The target is the ribonuclease toxin immunity protein CdiI from Paenibacillus, or possibly one domain of it.

Target sequence: MLSQITDKKTQQELMERFFWFIGDGYFLDALHAYKKGEGFGIESIACLFHDEFQPWEETYFGNSGVAYIEEQDPYEESLMFVMNYQEFYRHLQQNSDKYLIKFPQKKIEVEECLNAYREKFNINDLSKE

Starting binder sequence: RAIYVINTRGLSDEQLRKIVRAFPDSLARQGLEEDDEDDLVAAVRAHGAVKLRDRPRARAILR

Predicted structure:
Amino acid sequence: MLSQITDKKTQQELMERFFWFIGDGYFLDALHAYKKGEGFGIESIACLFHDEFQPWEETYFGNSGVAYIEEQDPYEESLMFVMNYQEFYRHLQQNSDKYLIKFPQKKIEVEECLNAYREKFNINDLSKE
Amino acid sequence: RAIYVINTRGLSDEQLRKIVRAFPDSLARQGLEEDDEDDLVAAVRAHGAVKLRDRPRARAILR
Repeated sequence: MLSQITDKKTQQELMERFFWFIGDGYFLDALHAYKKGEGFGIESIACLFHDEFQPWEETYFGNSGVAYIEEQDPYEESLMFVMNYQEFYRHLQQNSDKYLIKFPQKKIEVEECLNAYREKFNINDLSKE
Repeated sequence: RAIYVINTRGLSDEQLRKIVRAFPDSLARQGLEEDDEDDLVAAVRAHGAVKLRDRPRARAILR
């Protein structure tokens, strides 16, 4: 069972909950996964790329993009929010800025991951839009 | 393959045995290597959280 989230406040809360669960401990691991187009999840919440799903699965959302998915258990409805690669990059930038306030010594590693993501998904730098 | 971080403190011994049998490479990358399976299970539980490669497989095991 799947529920697509359309309310902007609920979408924001799901995104914030994901990065809160990732925390400081897994943020770099997640970035290293995302730069390769690989998903990353912790407990019942994950951020997954489109190629994790097959066309016959209920969670399939097409041939592009990234989704946040939150599950309660195997019998309850999963919550899903699909984004394009550009929008997900904005979230990576925002959470990287927060991370680098705490760990400025990681700046080069974070910037390399973000650059690799931009190159993989043909993203323009959004710092000036 | 998506990576899956799982809290090991609340898992049963049976669930942990399934994990150590199914994900030896993921566990080894995190320094979780023991010759005896019971020792490995104890080490994985004490670690508190582990990263497993292949999230669909991991979730199927823990169902």

All structures and binding changes here were computed from predicted interfaces, not measured.

The first step combined E33P, H47R and R53N. The binder's Arg53 formed a salt bridge with target Glu38 while lying near the like charge of target Lys36; Glu33 and His47 had no stable contacts. The variant ranked lower than the baseline, the best design so far, and could not be placed reliably on the target. Losing the bridge may have mattered, but so may a rigid proline in a loop.

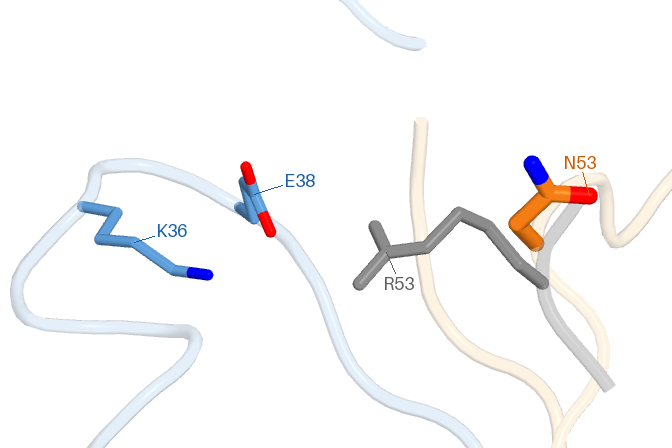
R53N near target Lys36 and Glu38, with the old side chain gray, the new one orange and target residues blue. Only one of the repeated predictions is pictured each time, with dashes for its possible hydrogen bonds; a bond that most other predictions lack is treated as absent in the text.

Step 2 paired I3P with R55Y. The binder's Ile3 rested against target Phe40 and made backbone hydrogen bonds with Gly39 and Gly41, while its Arg55 lay on target Leu48 and paired with Glu71. Computed binding went down, and the binding position became uncertain. Proline has no amide hydrogen to donate and tyrosine has no positive charge, so either could have removed a polar link.

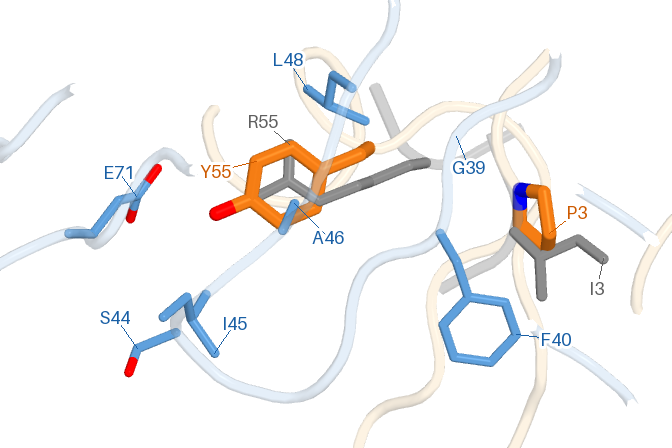
R55Y and I3P with target Gly39, Phe40, Leu48 and Glu71.

Step 3 tried I3P with E34I, again replacing the isoleucine on target Phe40, along with a binder loop glutamate that made no lasting contact. The pair was predicted to be harmful and gave no dependable complex. A lost backbone bond was again possible, as was a cost from putting a hydrophobic residue in the loop.

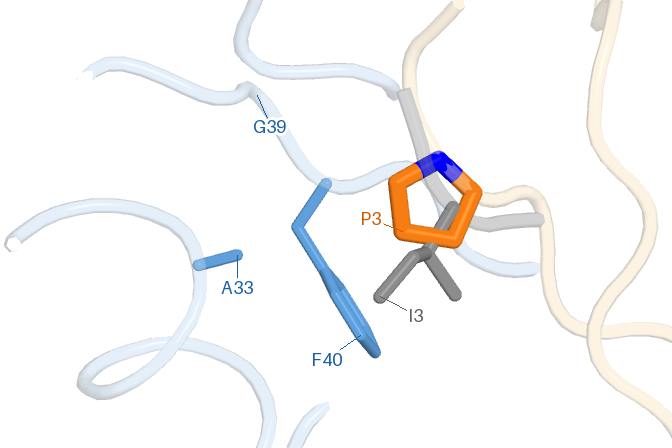
I3P beside target Ala33, Gly39 and Phe40.

I3W, V5S and R53D made up step 4. Besides Ile3 and Arg53, this altered the binder's Val5, a strand residue nestled against target Tyr26, Phe40 and Ile42, with backbone bonds to Gly41 and Glu43. Predicted affinity decreased, with no clear docking arrangement. Serine probably suited that hydrophobic patch poorly, and aspartate could have repelled target Glu38.

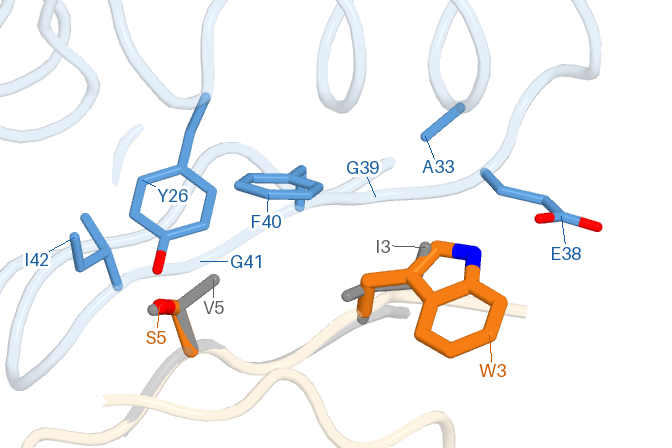
V5S and I3W, overlaid on the baseline pose, near target Tyr26, Phe40 and Ile42.

Step 5 introduced K51W, R55E and R59K. The binder's Lys51 lay against target Tyr26 and formed a salt bridge with Asp29, and its helical Arg55 and Arg59 both paired with target Glu71. This design ranked lower, and its placement was unresolved. Plausibly, glutamate repelled Glu71 while tryptophan gave up the attraction to Asp29.

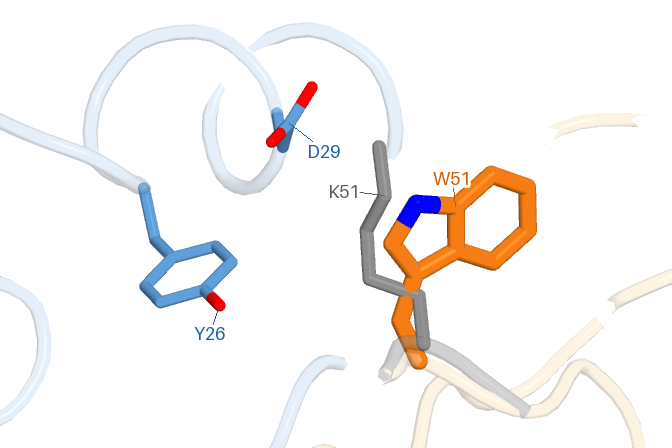
K51W, overlaid on the baseline pose, with target Tyr26 and Asp29.

In step 6, A2T and Y4F changed the binder's Ala2, which touched target Gly39, and Tyr4, which leaned on target Glu43. Computed binding fell, and no trustworthy pose emerged. Branched threonine may have crowded the target backbone, but the contacts did not explain the cost of such modest edits.

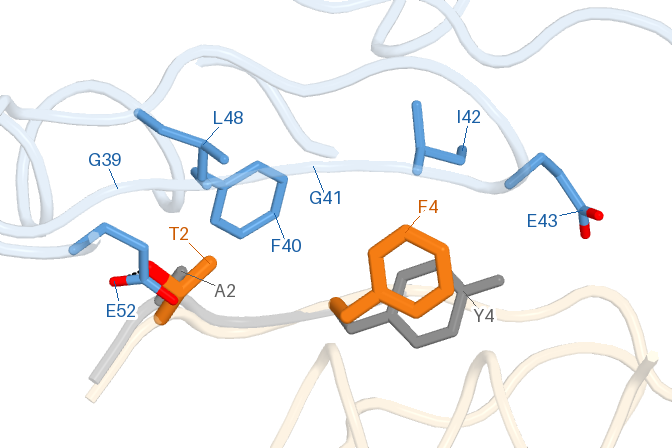
A2T and Y4F along target Gly39 to Glu43.

Step 7 applied Y4N and V5H to the binder's first strand, where Tyr4 met target Glu43 and Val5 met the hydrophobic patch. The edits were predicted to be harmful, leaving the complex ill defined. Histidine is larger and more polar than valine and may have fitted the patch badly, though asparagine also offered less packing surface than tyrosine.

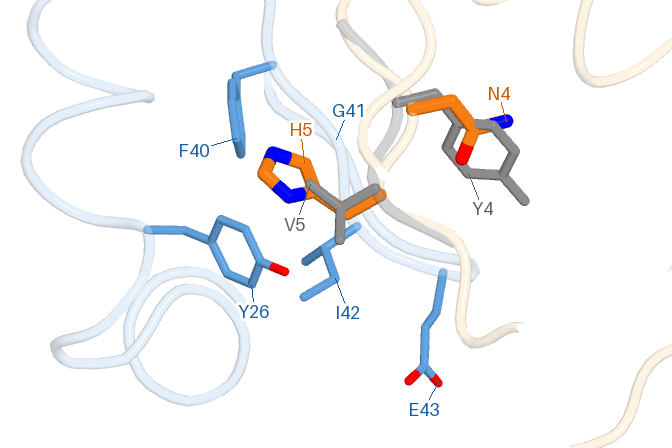
V5H and Y4N, overlaid on the baseline pose, near target Tyr26, Phe40, Ile42 and Glu43.

A2S and R55Q followed in step 8, replacing the binder's alanine on target Gly39 and its arginine on target Leu48 and Glu71. Predicted affinity decreased, again without a reliable pose. Neutral glutamine cannot form a salt bridge, a possible cause, although the serine may have contributed.

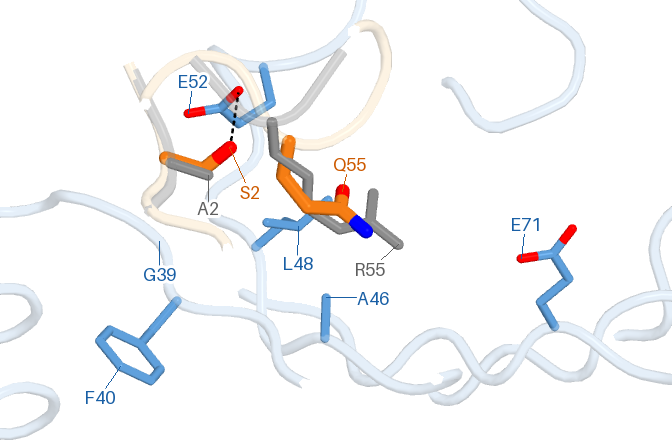
A2S and R55Q with target Gly39, Leu48 and Glu71.

Step 9 combined R1G and P56E. The binder's terminal Arg1 only grazed target Glu38 and Glu52, and its helical Pro56 just reached Glu52. The variant ranked higher and became the baseline. Gly1 still brushed target Glu52, while Glu56 made no persistent contact. The interface offered little explanation; removing proline may have steadied the binder's helix.

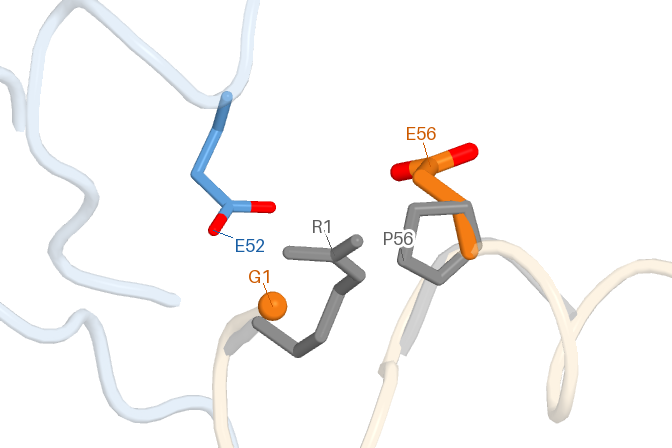
R1G and P56E near target Glu52.

Step 10 brought N7M and R29E. The binder's Asn7, on the first strand, made a backbone hydrogen bond to target Glu43, and its helical Arg29 had no regular partner. Computed binding went up, and both edits were kept. Met7 preserved the bond and added packing against target Ile42 and Glu43, while Glu29 stayed clear of the target. The extra nonpolar contact was a likely, though unisolated, source of the gain. The binder's Arg53 lost its bridge to target Glu38, suggesting that this pairing was dispensable.

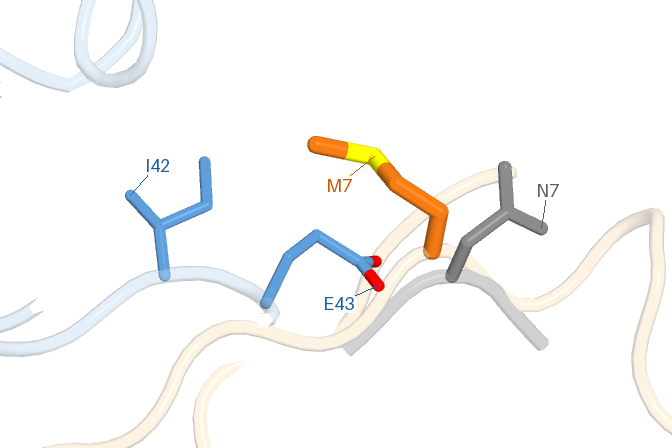
N7M beside target Ile42 and Glu43.

In step 11, I3P came with I6V. The binder's Ile3 still lay on target Phe40 with backbone bonds to Gly39 and Gly41, and its Ile6 only skimmed target Glu43. Predicted affinity decreased sharply, and the binder had no well-defined position. Proline may have disturbed the backbone pairing, or the smaller valine may have loosened the binder's own packing.

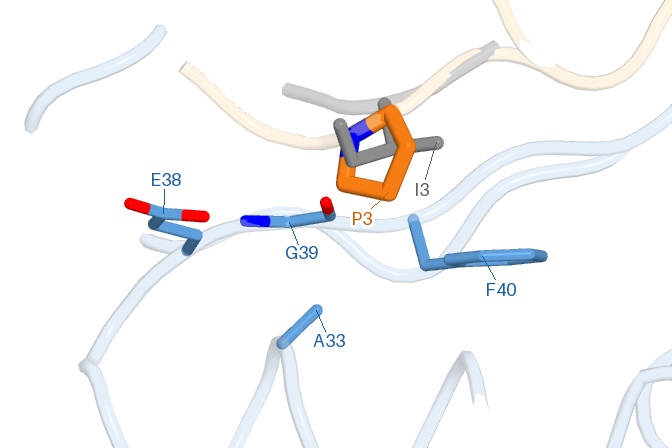
I3P, overlaid on the baseline pose, near target Gly39 and Phe40.

Step 12 applied I3P and I6V to the same isoleucines and added E56S, at a binder glutamate that now lightly touched target Glu52. This combination was predicted to be helpful and became the baseline. Pro3 kept the contact with target Phe40 and the bond to Gly41, but not the bond to Gly39. Val6 still skimmed target Glu43, and Ser56 had no stable contact. The binder's Tyr4 gained packing on target Gly41 and Ile42 and a hydrogen bond to the Glu43 backbone, while its Lys51 left target Tyr26.

Only E56S separated this variant from the previous one, so it made the difference in this background, perhaps by easing repulsion from target Glu52. That reading is tentative, since Glu56 had arrived in a favorable step. Evidently proline at position 3 could be tolerated, depending on the rest of the binder.

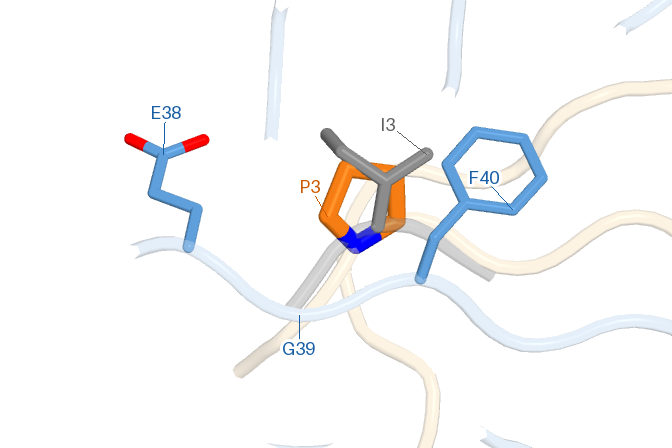
I3P with target Glu38, Gly39 and Phe40.

Step 13 tested Y4T, M7S and R63P. The binder's Tyr4 now covered target Gly41 to Glu43, and its Met7 covered Ile42 and Glu43; its terminal Arg63 had no lasting contact. The design ranked far lower and could not be docked with confidence. Shrinking both strand residues probably removed too much packing.

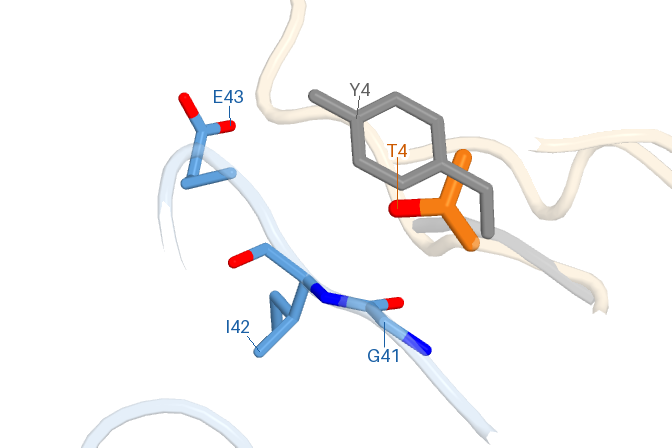
Y4T, overlaid on the baseline pose, with target Gly41, Ile42 and Glu43.

P3Y and Y4H, in step 14, replaced the binder's proline on target Phe40 and its tyrosine along target Gly41 to Glu43. Computed binding went down steeply. Yet both new residues retained their predecessors' packing partners and hydrogen bonds, so the contacts did not account for the drop.

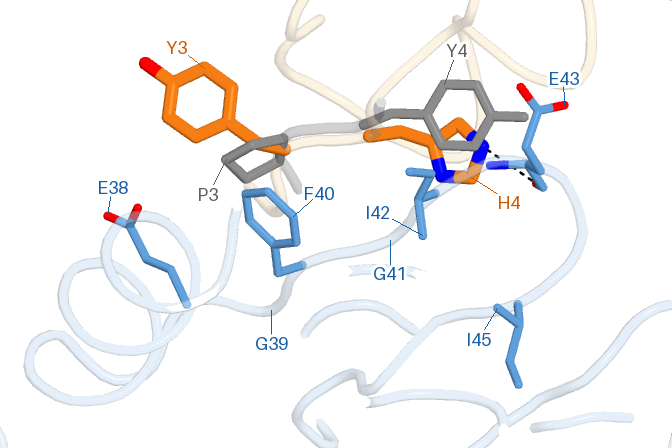
Y4H and P3Y along target Phe40 to Glu43.

Step 15 paired Y4L with R63Q, exchanging that same tyrosine and the binder's noncontacting terminal arginine. The edits were predicted to be harmless, with about the same rank, and were not kept. Leu4 packed on target Gly41 and Ile42 but lost touch with Glu43, and Gln63 remained free. The binder's Arg59 also lost a hydrogen bond to the target's Glu43 backbone. Nonpolar packing at position 4 could apparently suffice without a ring or hydroxyl.

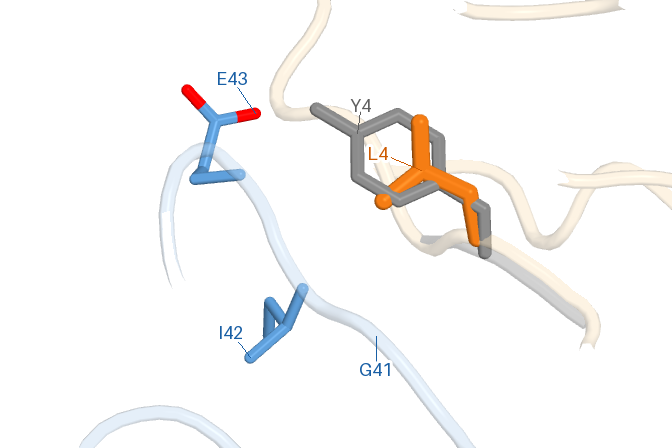
Y4L with target Gly41, Ile42 and Glu43.

Step 16 combined M7F, R55K and R59G. The binder's Met7 lay on target Ile42 and Glu43, and its Arg55 on target Ala46 and Leu48. Both arginines paired with target Glu71, and Arg59 also bonded to the Glu43 backbone. Predicted affinity decreased greatly, with no credible pose. Glycine removed a charged side chain and may have weakened the helix, while rigid phenylalanine may have fitted worse than flexible methionine.

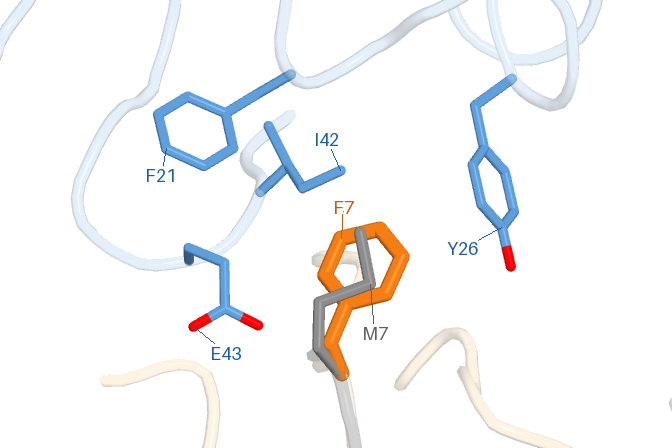
M7F, overlaid on the baseline pose, near target Phe21, Tyr26, Ile42 and Glu43.

In step 17, P3T, R55I and R59N altered the binder's proline on target Phe40 and both arginines facing target Glu71. The variant ranked lower. Thr3 kept its predecessor's contacts and restored the backbone bond to target Gly39, but neither Ile55 nor Asn59 held on to the target. The binder's Tyr4 shifted from target Ile42 and Glu43 to Ala46, its Lys51 returned to Tyr26, and its Arg57 reached Leu48. These gains seemingly could not offset the lost salt bridges and packing.

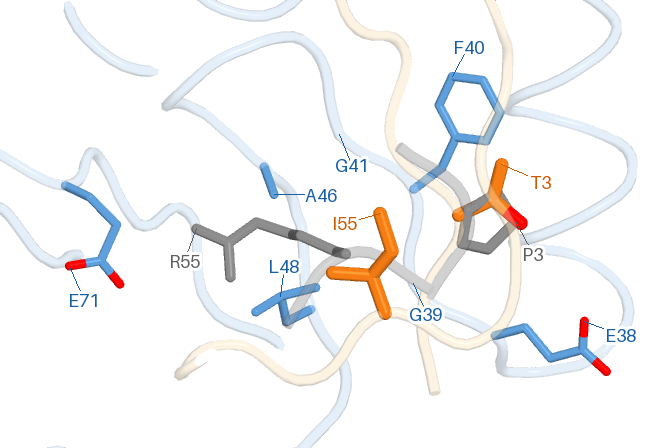
P3T and R55I with target Gly39, Phe40, Ala46, Leu48 and Glu71.

Step 18 made A46E, R57L and I61L, all in binder helices and none at a residue in steady contact with the target. Computed binding went up, and this became the baseline. The new residues also stayed off the target, so contacts gave no explanation. Glutamate and leucine both suit helices, and the effect may have come through the binder's own fold.

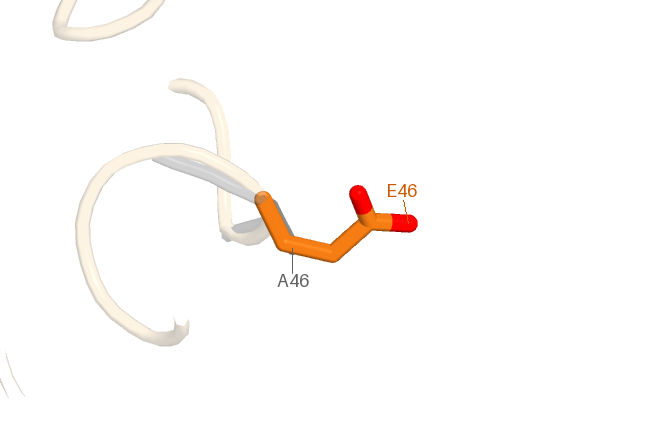
A46E in the binder, with no target residue near enough to be drawn.

Step 19 introduced V5F, K51Y and R59Y. The binder's Val5 sat against target Tyr26, Phe40 and Ile42, its Lys51 now touched target Phe40, and its Arg59 engaged target Glu43 and Glu71. The edits were predicted to be very harmful, and no convincing complex formed. Aromatic rings at 5 and 51 may have overfilled the space around Phe40, and tyrosine could not replace the charge of Arg59.

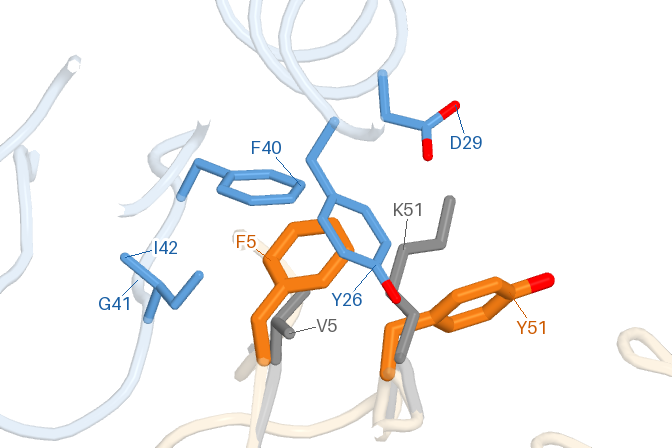
V5F and K51Y, overlaid on the baseline pose, near target Tyr26, Phe40 and Ile42.

The best design was the one from step 18, which ranked far higher than the start and had a confidently predicted interface. Its net edits were R1G, I3P, I6V, N7M, R29E, A46E, P56S, R57L and I61L.

Final binder sequence: GAPYVVMTRGLSDEQLRKIVRAFPDSLAEQGLEEDDEDDLVAAVREHGAVKLRDRSLARALLR

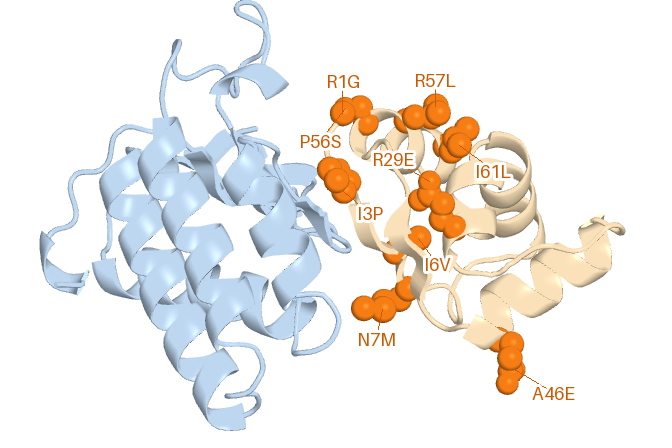
The final complex, with the target pale blue, the binder pale orange and side chains that differ from the start as orange spheres.

The predictions favor a binder that pairs its backbone with target Gly41 and Glu43 and covers the hydrophobic patch of Tyr26, Phe40 and Ile42. On the binder, that meant compact Val5 at the center, Pro3 and Lys51 on target Phe40, Ala49 on target Tyr26, and flexible, nonpolar Met7 on target Ile42. Position 4 took tyrosine or leucine, and small Ala2 fitted against target Gly39 while bonding through its backbone to Glu52. From the helix, the predictions favor Arg59 for target Glu71 and the Glu43 backbone, and Arg55 for packing on target Ala46 and Leu48, even though its own salt bridge was absent in the final model.

They disfavor polar or bulky residues at binder position 5, small polar ones at 4 and 7, replacing either of those arginines and, alongside Pro3 and Val6, glutamate at 56. Because edits always came in groups, most of these preferences remain inferences from combinations.